User: Here is the target, a DUF2795 domain-containing protein from Pseudonocardia: MGSRFHDSTADAIPGAVRRLTLEFPAMPRPEVVQVVRASRSDLAGVPTGAVPELLERLARERLLMRAE

And here is the starting nanobody, numbered sequentially along its chain: QVQLVESGGGLVQAGGSLRLSCAASGSLSSFIFVGWYRQAPGKERELVAAIFILAGSTYYADSVKGRFTISRDNAKNTVYLQMNSLKPEDTAVYYCAARDRGSSQWYWGQGTQVTVSS

A model of the two together, with the target as the first chain:
């Protein structure tokens, strides 16, 4: 399991937060950040190339549930 | 705890089809995510397709879009990968993996070999 490559998923969090904040303008940004960070944690172990798309999809689903 | 068992691999001619199954020993609702990964000799493991269990939304690697379809049958606690228009470059060991909702654990199947000949 010991990958030594930099995990590009740290870069995926700011992008997801920026886009999801625009998509959910009524949601406070700290709440969007919390959902994105929790979603990233749930994707630990996913190959880094797939994380940006999967992170945004998972976080969007969770934000949609909160907006309802 | 949870076991994942893959089946459906085999030898198939280019252009052919296979359907892989990933049977879980427990309910699929206990997972956030189920994915199919593949690894060919000398290559890194890659995520091929995935399904988010609650919403049913899906992900596909660019190399398989339009050819592979991930689906599920909640009553059978099984996730499927329908692989159509198979190419020799699809040859790999295919693994099913699931991310547990309540813990930080991943569960992995043993793998099933898919070999595509021309």
């Amino acid at each position: 399991m010991g990958s030594r490559f930099h995990d590009s998923t740290a870069d995926a969090i700011p992008g997801a937060v920026r886009r999801l904040t625009l998509e959910f303008p009524a949601m406070p940004r700290p709440e969007v950040v919390q959902v994105v960070r929790a979603s990233r944690s749930d994707l630990a172990g996913v190959p880094t190339g797939a994380v940006p798309e999967l992170l945004e999809r998972l976080a969007r689903e969770r934000l949609l549930m909160r907006a309802e | 705890q949870v076991q994942l068992v893959e089946s459906g691999g085999g030898l198939v001619q280019a252009g052919g089809s296979l359907r892989l199954s990933c049977a879980a020993s427990g309910s699929l609702s206990s997972f956030i995510f189920v994915g199919w990964y593949r690894q060919a000799p000398g290559k890194e493991r890659e995520l091929v397709a995935a399904i988010f269990i609650l919403a049913g939304s899906t992900y596909y690697a660019d190399s398989v879009k339009g050819r592979f379809t991930i689906s599920r049958d909640n009553a059978k606690n099984t996730v499927y990968l329908q692989m159509n228009s198979l190419k020799p470059e699809d040859t790999a060991v295919y693994y099913c993996a699931a991310r547990d909702r309540g813990s930080s654990q991943w569960y992995w199947g043993q793998g099933t070999q898919v070999t595509v000949s021309s």

Where do they meet?

Advisor: The site is mostly helical, running from the target's Ser41 to Met65, with a loop from Ala44 to Pro47. The nanobody's CDR2 lies along the helix bearing target Leu54, Arg57, Leu58 and Glu61, with CDR1 alongside. CDR3 reaches toward Asp42 and the loop, and the framework rests on Pro47. All structures and effects on binding here come from computational prediction, and none is measured.

User: What happens with methionine in place of Ala55 and arginine in place of Thr58, both in CDR2? Ala55 touches the target's Glu61, and Thr58 makes a backbone hydrogen bond to its Arg57.

Advisor: The modelled interaction gets stronger, and both changes are carried forward. Met55 lies against target Glu61, Leu64 and Met65 and forms a backbone hydrogen bond to Glu61, while Arg58 keeps the bond threonine made. Methionine plausibly covers a nonpolar patch beyond alanine's reach, though this variant cannot separate the two changes.

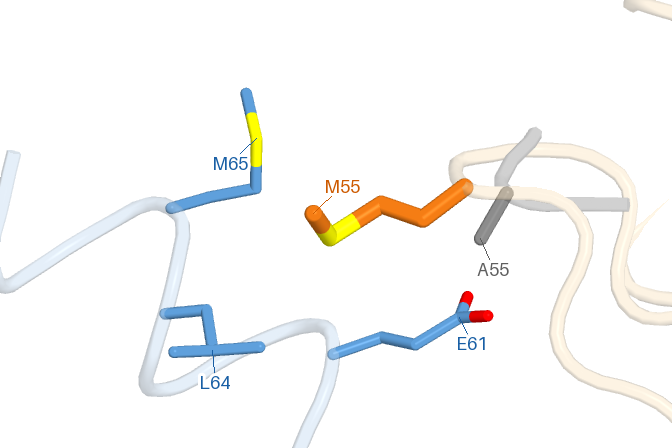
Methionine in place of Ala55 beside target Glu61, Leu64 and Met65, with the old side chain gray, the new one orange and target residues blue. Here and below, any dashes link polar atoms that lie close in one sampled model; the text counts only contacts that most of the models share.

User: What about tyrosine in place of the new Arg58, whose contact is that backbone bond to target Arg57?

Advisor: This variant is predicted to bind worse than the best design so far, so arginine stays. It has no reliable pose, and a backbone contact does little to explain why the side chain matters.

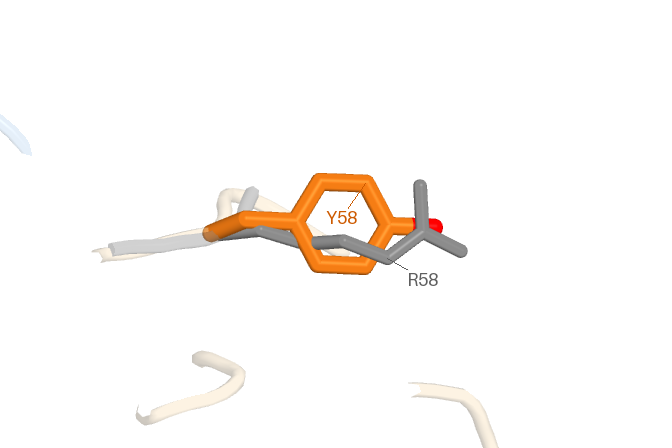
Tyrosine in place of Arg58, overlaid on the earlier pose, with no target residue near enough to draw.

User: Next door, Tyr59 rests on the target's Glu53 and Leu54. How does arginine do there?

Advisor: Predicted affinity decreases sharply, and Tyr59 is kept. The variant's placement is uncertain, but arginine probably makes a poor substitute for a flat ring over a leucine. Its charge could also be unwelcome near target Arg57.

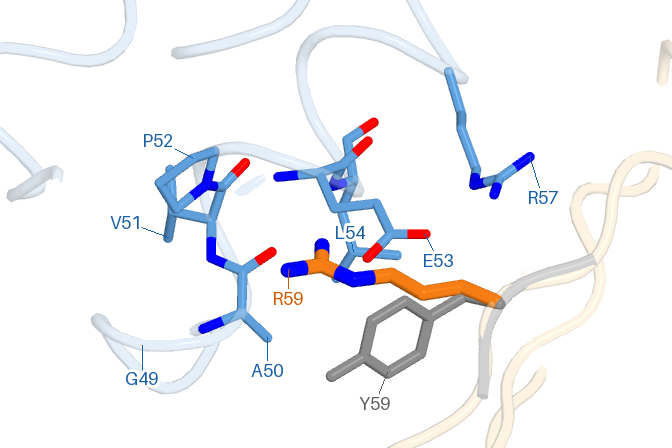
Arginine in place of Tyr59, overlaid on the earlier pose, near target Ala50, Glu53, Leu54 and Arg57.

User: And leucine in place of Gly56, a CDR2 residue that only grazes the target's Glu61?

Advisor: It comes out behind in the prediction, with no dependable pose, and is dropped. Glycine can adopt backbone angles that are difficult for other residues, so the loop may need it to turn here.

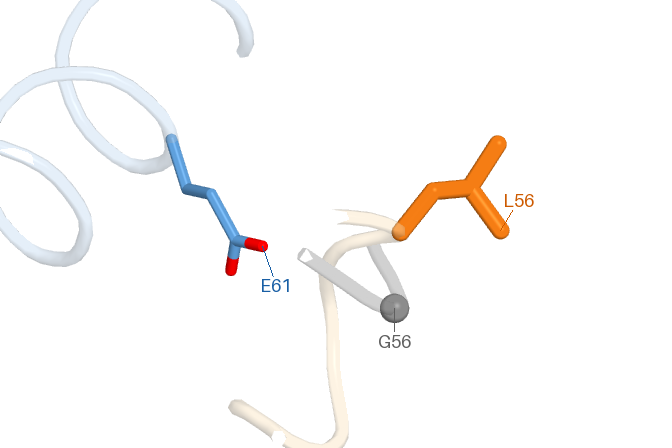
Leucine in place of Gly56, overlaid on the earlier pose, beside target Glu61.

User: In CDR3, Arg99 hydrogen-bonds to the backbone of target Ser41 and Asp42. What does tryptophan in its place do?

Advisor: The change is predicted to diminish binding and is set aside. No trustworthy arrangement emerges. Backbone carbonyls at the end of a helix suit a flexible, positively charged donor, which a rigid indole probably cannot imitate.

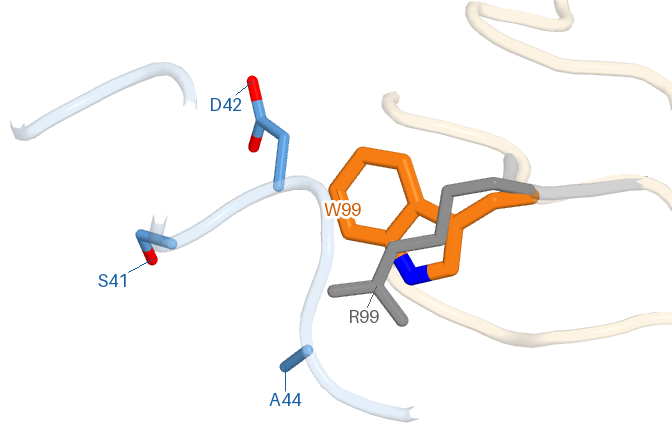
Tryptophan in place of Arg99, overlaid on the earlier pose, near target Ser41, Asp42 and Ala44.

User: How about threonine in place of Arg99, facing that same stretch of target backbone?

Advisor: Here the modelled interaction gets weaker, again without a settled pose, so Arg99 remains. Threonine can donate a hydrogen bond, but it is uncharged and likely too short to span the gap.

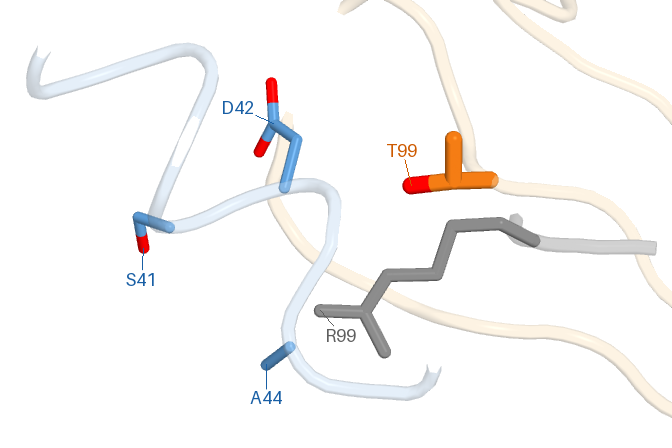
Threonine in place of Arg99, with target Ser41, Asp42 and Ala44.

User: Back in CDR2, Phe52 sits against the target's Leu54, Arg57 and Leu58. What if it becomes glutamate?

Advisor: That variant falls far behind in the prediction and is discarded. Its pose is unresolved. Although Arg57 might seem a partner for an acid, the charge would probably be buried against leucines and close to the target's own Glu61.

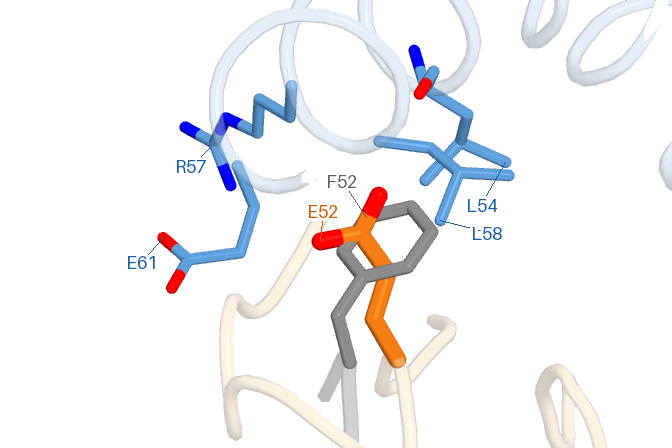
Glutamate in place of Phe52, with target Leu54, Arg57, Leu58 and Glu61.

User: And leucine in place of Phe52, at the same spot among those target residues?

Advisor: Predicted affinity increases greatly, making this the best design so far. Leu52 contacts target Arg57, Leu58 and Glu61, and the binder's Leu54 gains contact with target Arg62. A compact, branched hydrocarbon may let CDR2 settle against the helix more snugly than the ring allows.

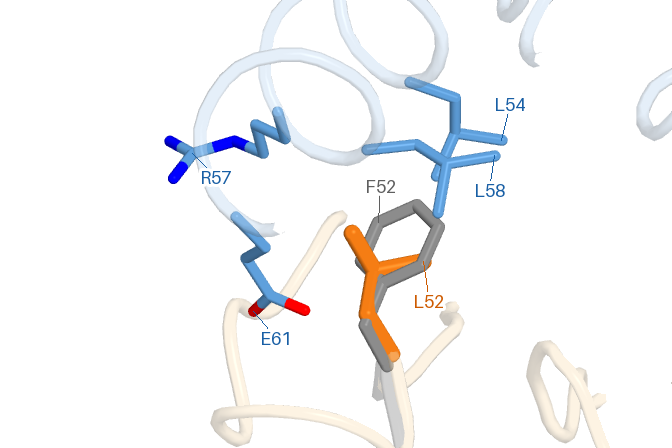
Leucine in place of Phe52, with target Leu54, Arg57, Leu58 and Glu61.

User: Take tryptophan in place of the binder's Leu54 together with asparagine in place of Tyr59. The leucine touches target Glu61, Arg62 and Met65, and the tyrosine now covers target Ala50, Glu53 and Leu54.

Advisor: The pair is predicted to bind much worse, and neither change is kept. Trp54 touches only Met65, Asn59 trades Ala50 for target Arg57, and the binder's Gly56 loses a backbone hydrogen bond to Glu61. Added bulk at one position or the missing ring at the other could be responsible.

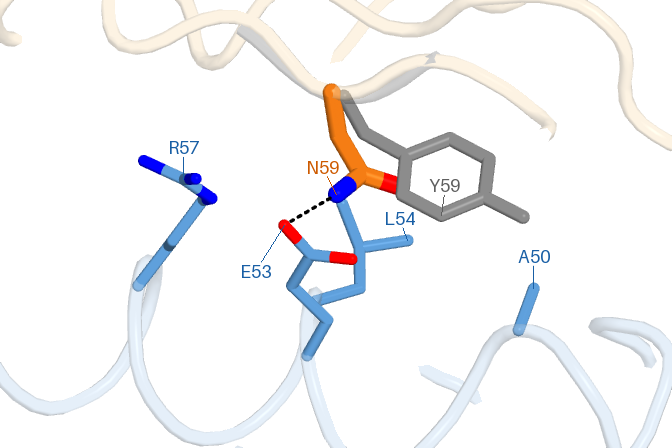
Asparagine in place of Tyr59, with target Ala50, Glu53, Leu54 and Arg57.

User: What about glutamate in place of Leu52 plus leucine in place of Tyr59? The old residues cover target Arg57, Leu58 and Glu61, and target Ala50, Glu53 and Leu54, respectively.

Advisor: The modelled interaction gets much weaker, with no credible pose, so the design stays as it is. Glutamate at 52 is already costly alone in the earlier prediction, which leaves little to conclude about Leu59.

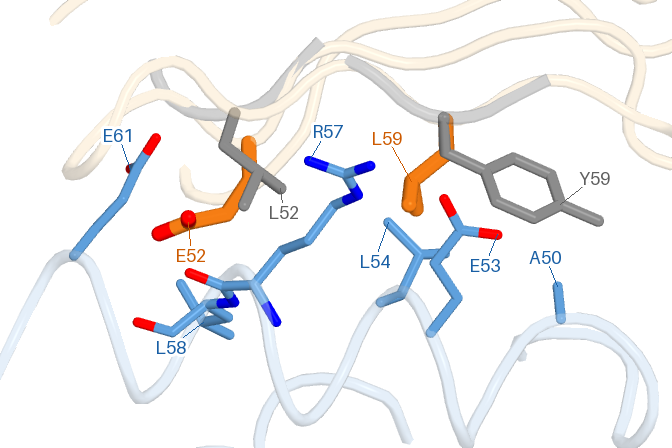
Glutamate in place of Leu52 and leucine in place of Tyr59, overlaid on the earlier pose, along the target helix from Ala50 to Glu61.

User: Suppose phenylalanine takes the place of Leu52, and threonine that of Met55. That alters the contacts with target Arg57, Leu58 and Glu61, and methionine's with Glu61, Leu64 and Met65.

Advisor: Together they are predicted to diminish binding severely, and both are rejected. The pose is again uncertain. Undoing the leucine change could account for the loss by itself, though threonine also offers less reach toward Leu64 and Met65.

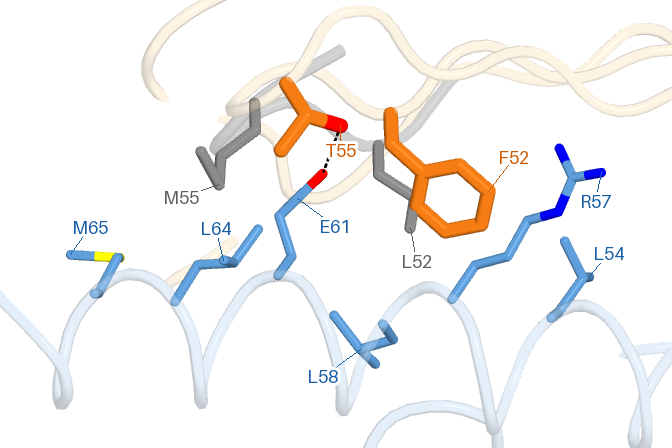
Phenylalanine in place of Leu52 and threonine in place of Met55, with target Arg57, Leu58, Glu61, Leu64 and Met65.

User: Gly102 in CDR3 has no consistent contact with the target. How does alanine fare in its place?

Advisor: Predicted affinity is essentially unchanged, and glycine is retained. Alanine makes no lasting contact either, so its methyl group seems to have nothing to engage.

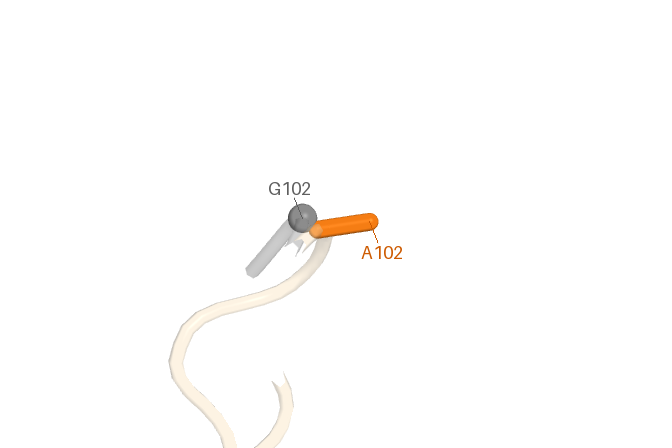
Alanine in place of Gly102, with no target residue near enough to draw.

User: What about threonine back in place of Arg58, which has its backbone bond to target Arg57?

Advisor: The two come out about level in the prediction, and Arg58 stays. Threonine makes the same backbone bond. This suggests Met55 supplies the gain in the first variant, although position 52 has changed since then.

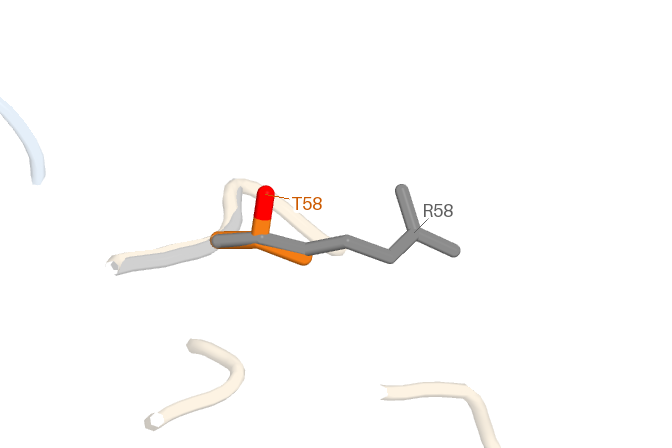
Threonine in place of Arg58, with no target residue near enough to draw.

User: Consider phenylalanine in place of both Ile32 and Tyr59. Ile32, in CDR1, touches target Asp42 and Leu58, while Tyr59 lies over target Ala50, Glu53 and Leu54.

Advisor: Predicted affinity decreases steeply, so neither is adopted. Phe32 keeps Asp42 but exchanges Leu58 for Arg62, while Phe59 retains the tyrosine's partners. Losing the nonpolar contact with Leu58 is a plausible cause, but the missing hydroxyl at 59 cannot be ruled out.

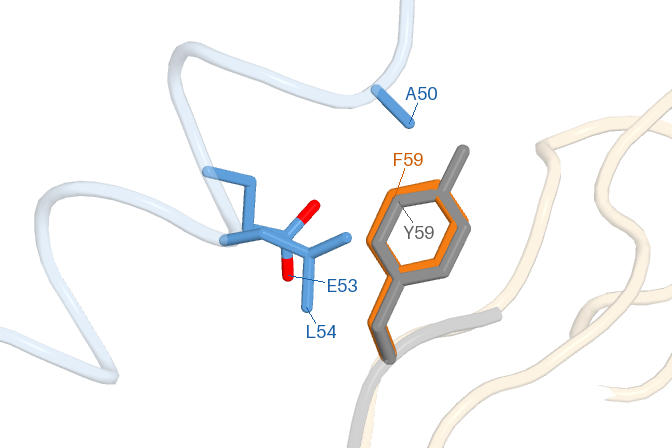
Phenylalanine in place of Tyr59, with target Ala50, Glu53 and Leu54.

User: And lysine in place of Arg99, which now hydrogen-bonds to the backbone of target Asp42?

Advisor: The modelled interaction holds about steady, and arginine is left in place. Lys99 bonds to the backbone of target Ala44 instead. Set beside tryptophan and threonine, this suggests the position needs a long, flexible, positive side chain, with some freedom in its partner.

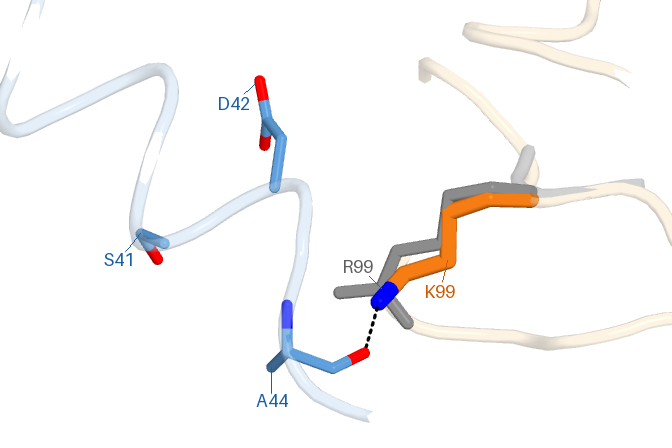
Lysine in place of Arg99, with target Ser41, Asp42 and Ala44.

User: How does methionine do in place of Leu52, which meets target Arg57, Leu58 and Glu61?

Advisor: It is predicted to bind worse, so leucine stays. Met52 touches target Leu54, Leu58 and Glu61 but loses Arg57. Since phenylalanine also trails leucine, shape appears to matter here as well as nonpolar character.

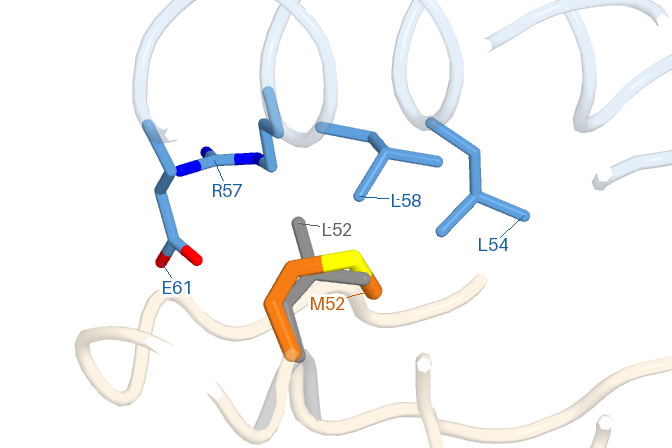
Methionine in place of Leu52, with target Leu54, Arg57, Leu58 and Glu61.

User: In CDR1, Phe33 leans on the target's Leu43 and Val46. What happens with isoleucine in its place?

Advisor: The change is predicted to boost binding and is carried forward. Ile33 contacts target Leu54 instead, as Leu52 now does too. Arg99 gains contact with Asp42 and a hydrogen bond to the Ala44 backbone, while the binder's Arg58 loses its bond to target Arg57. The smaller side chain may let the neighboring loops close in around the target's Leu54.

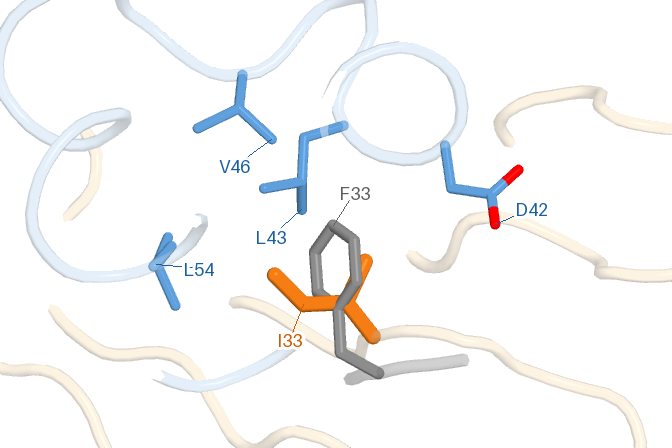
Isoleucine in place of Phe33, with target Asp42, Leu43, Val46 and Leu54.

User: Which design is best overall?

Advisor: The one carrying Ile33, Leu52, Met55 and Arg58. It is predicted to bind far better than the starting nanobody, with a confidently modelled interface.

Its sequence is: QVQLVESGGGLVQAGGSLRLSCAASGSLSSFIIVGWYRQAPGKERELVAAILILMGSRYYADSVKGRFTISRDNAKNTVYLQMNSLKPEDTAVYYCAARDRGSSQWYWGQGTQVTVSS

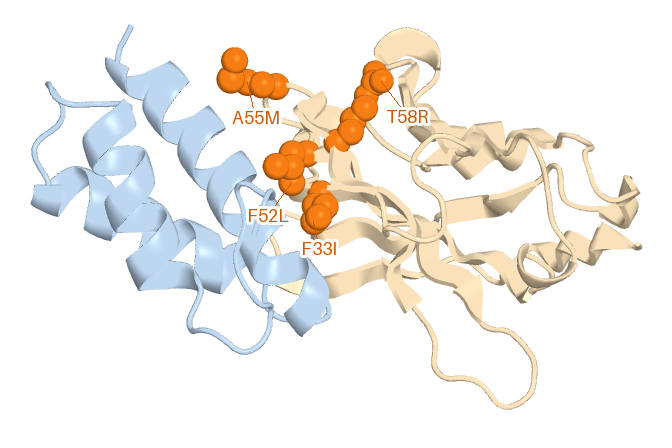
The final complex, with the target pale blue, the binder pale orange and side chains that differ from the start as orange spheres.

User: So what does this target want from a binder?

Advisor: The predictions favor branched, nonpolar side chains against the target's Leu54 and Leu58: leucine at binder position 52 above all, isoleucine at 33, and probably isoleucine at 32. Farther along the helix, the binder's Leu54 and Met55 cover target Met65 and Leu64, while Met55, Gly56 and Ser57 hydrogen-bond to Glu61. Tyrosine at 59 shields target Ala50, Glu53 and Leu54, and every variant replacing it is predicted to bind much worse, though only arginine is tried alone.

Position 99 suits arginine or lysine, reaching the target backbone around Asp42 and Ala44. The binder's Trp106, Tyr37 and Leu47 hold the target loop, but are never varied. Position 58 accepts arginine or threonine, and 102 glycine or alanine.

The predictions argue against glutamate, phenylalanine or methionine at 52, phenylalanine at 33, leucine at 56, tyrosine at 58, arginine at 59, and tryptophan or threonine at 99.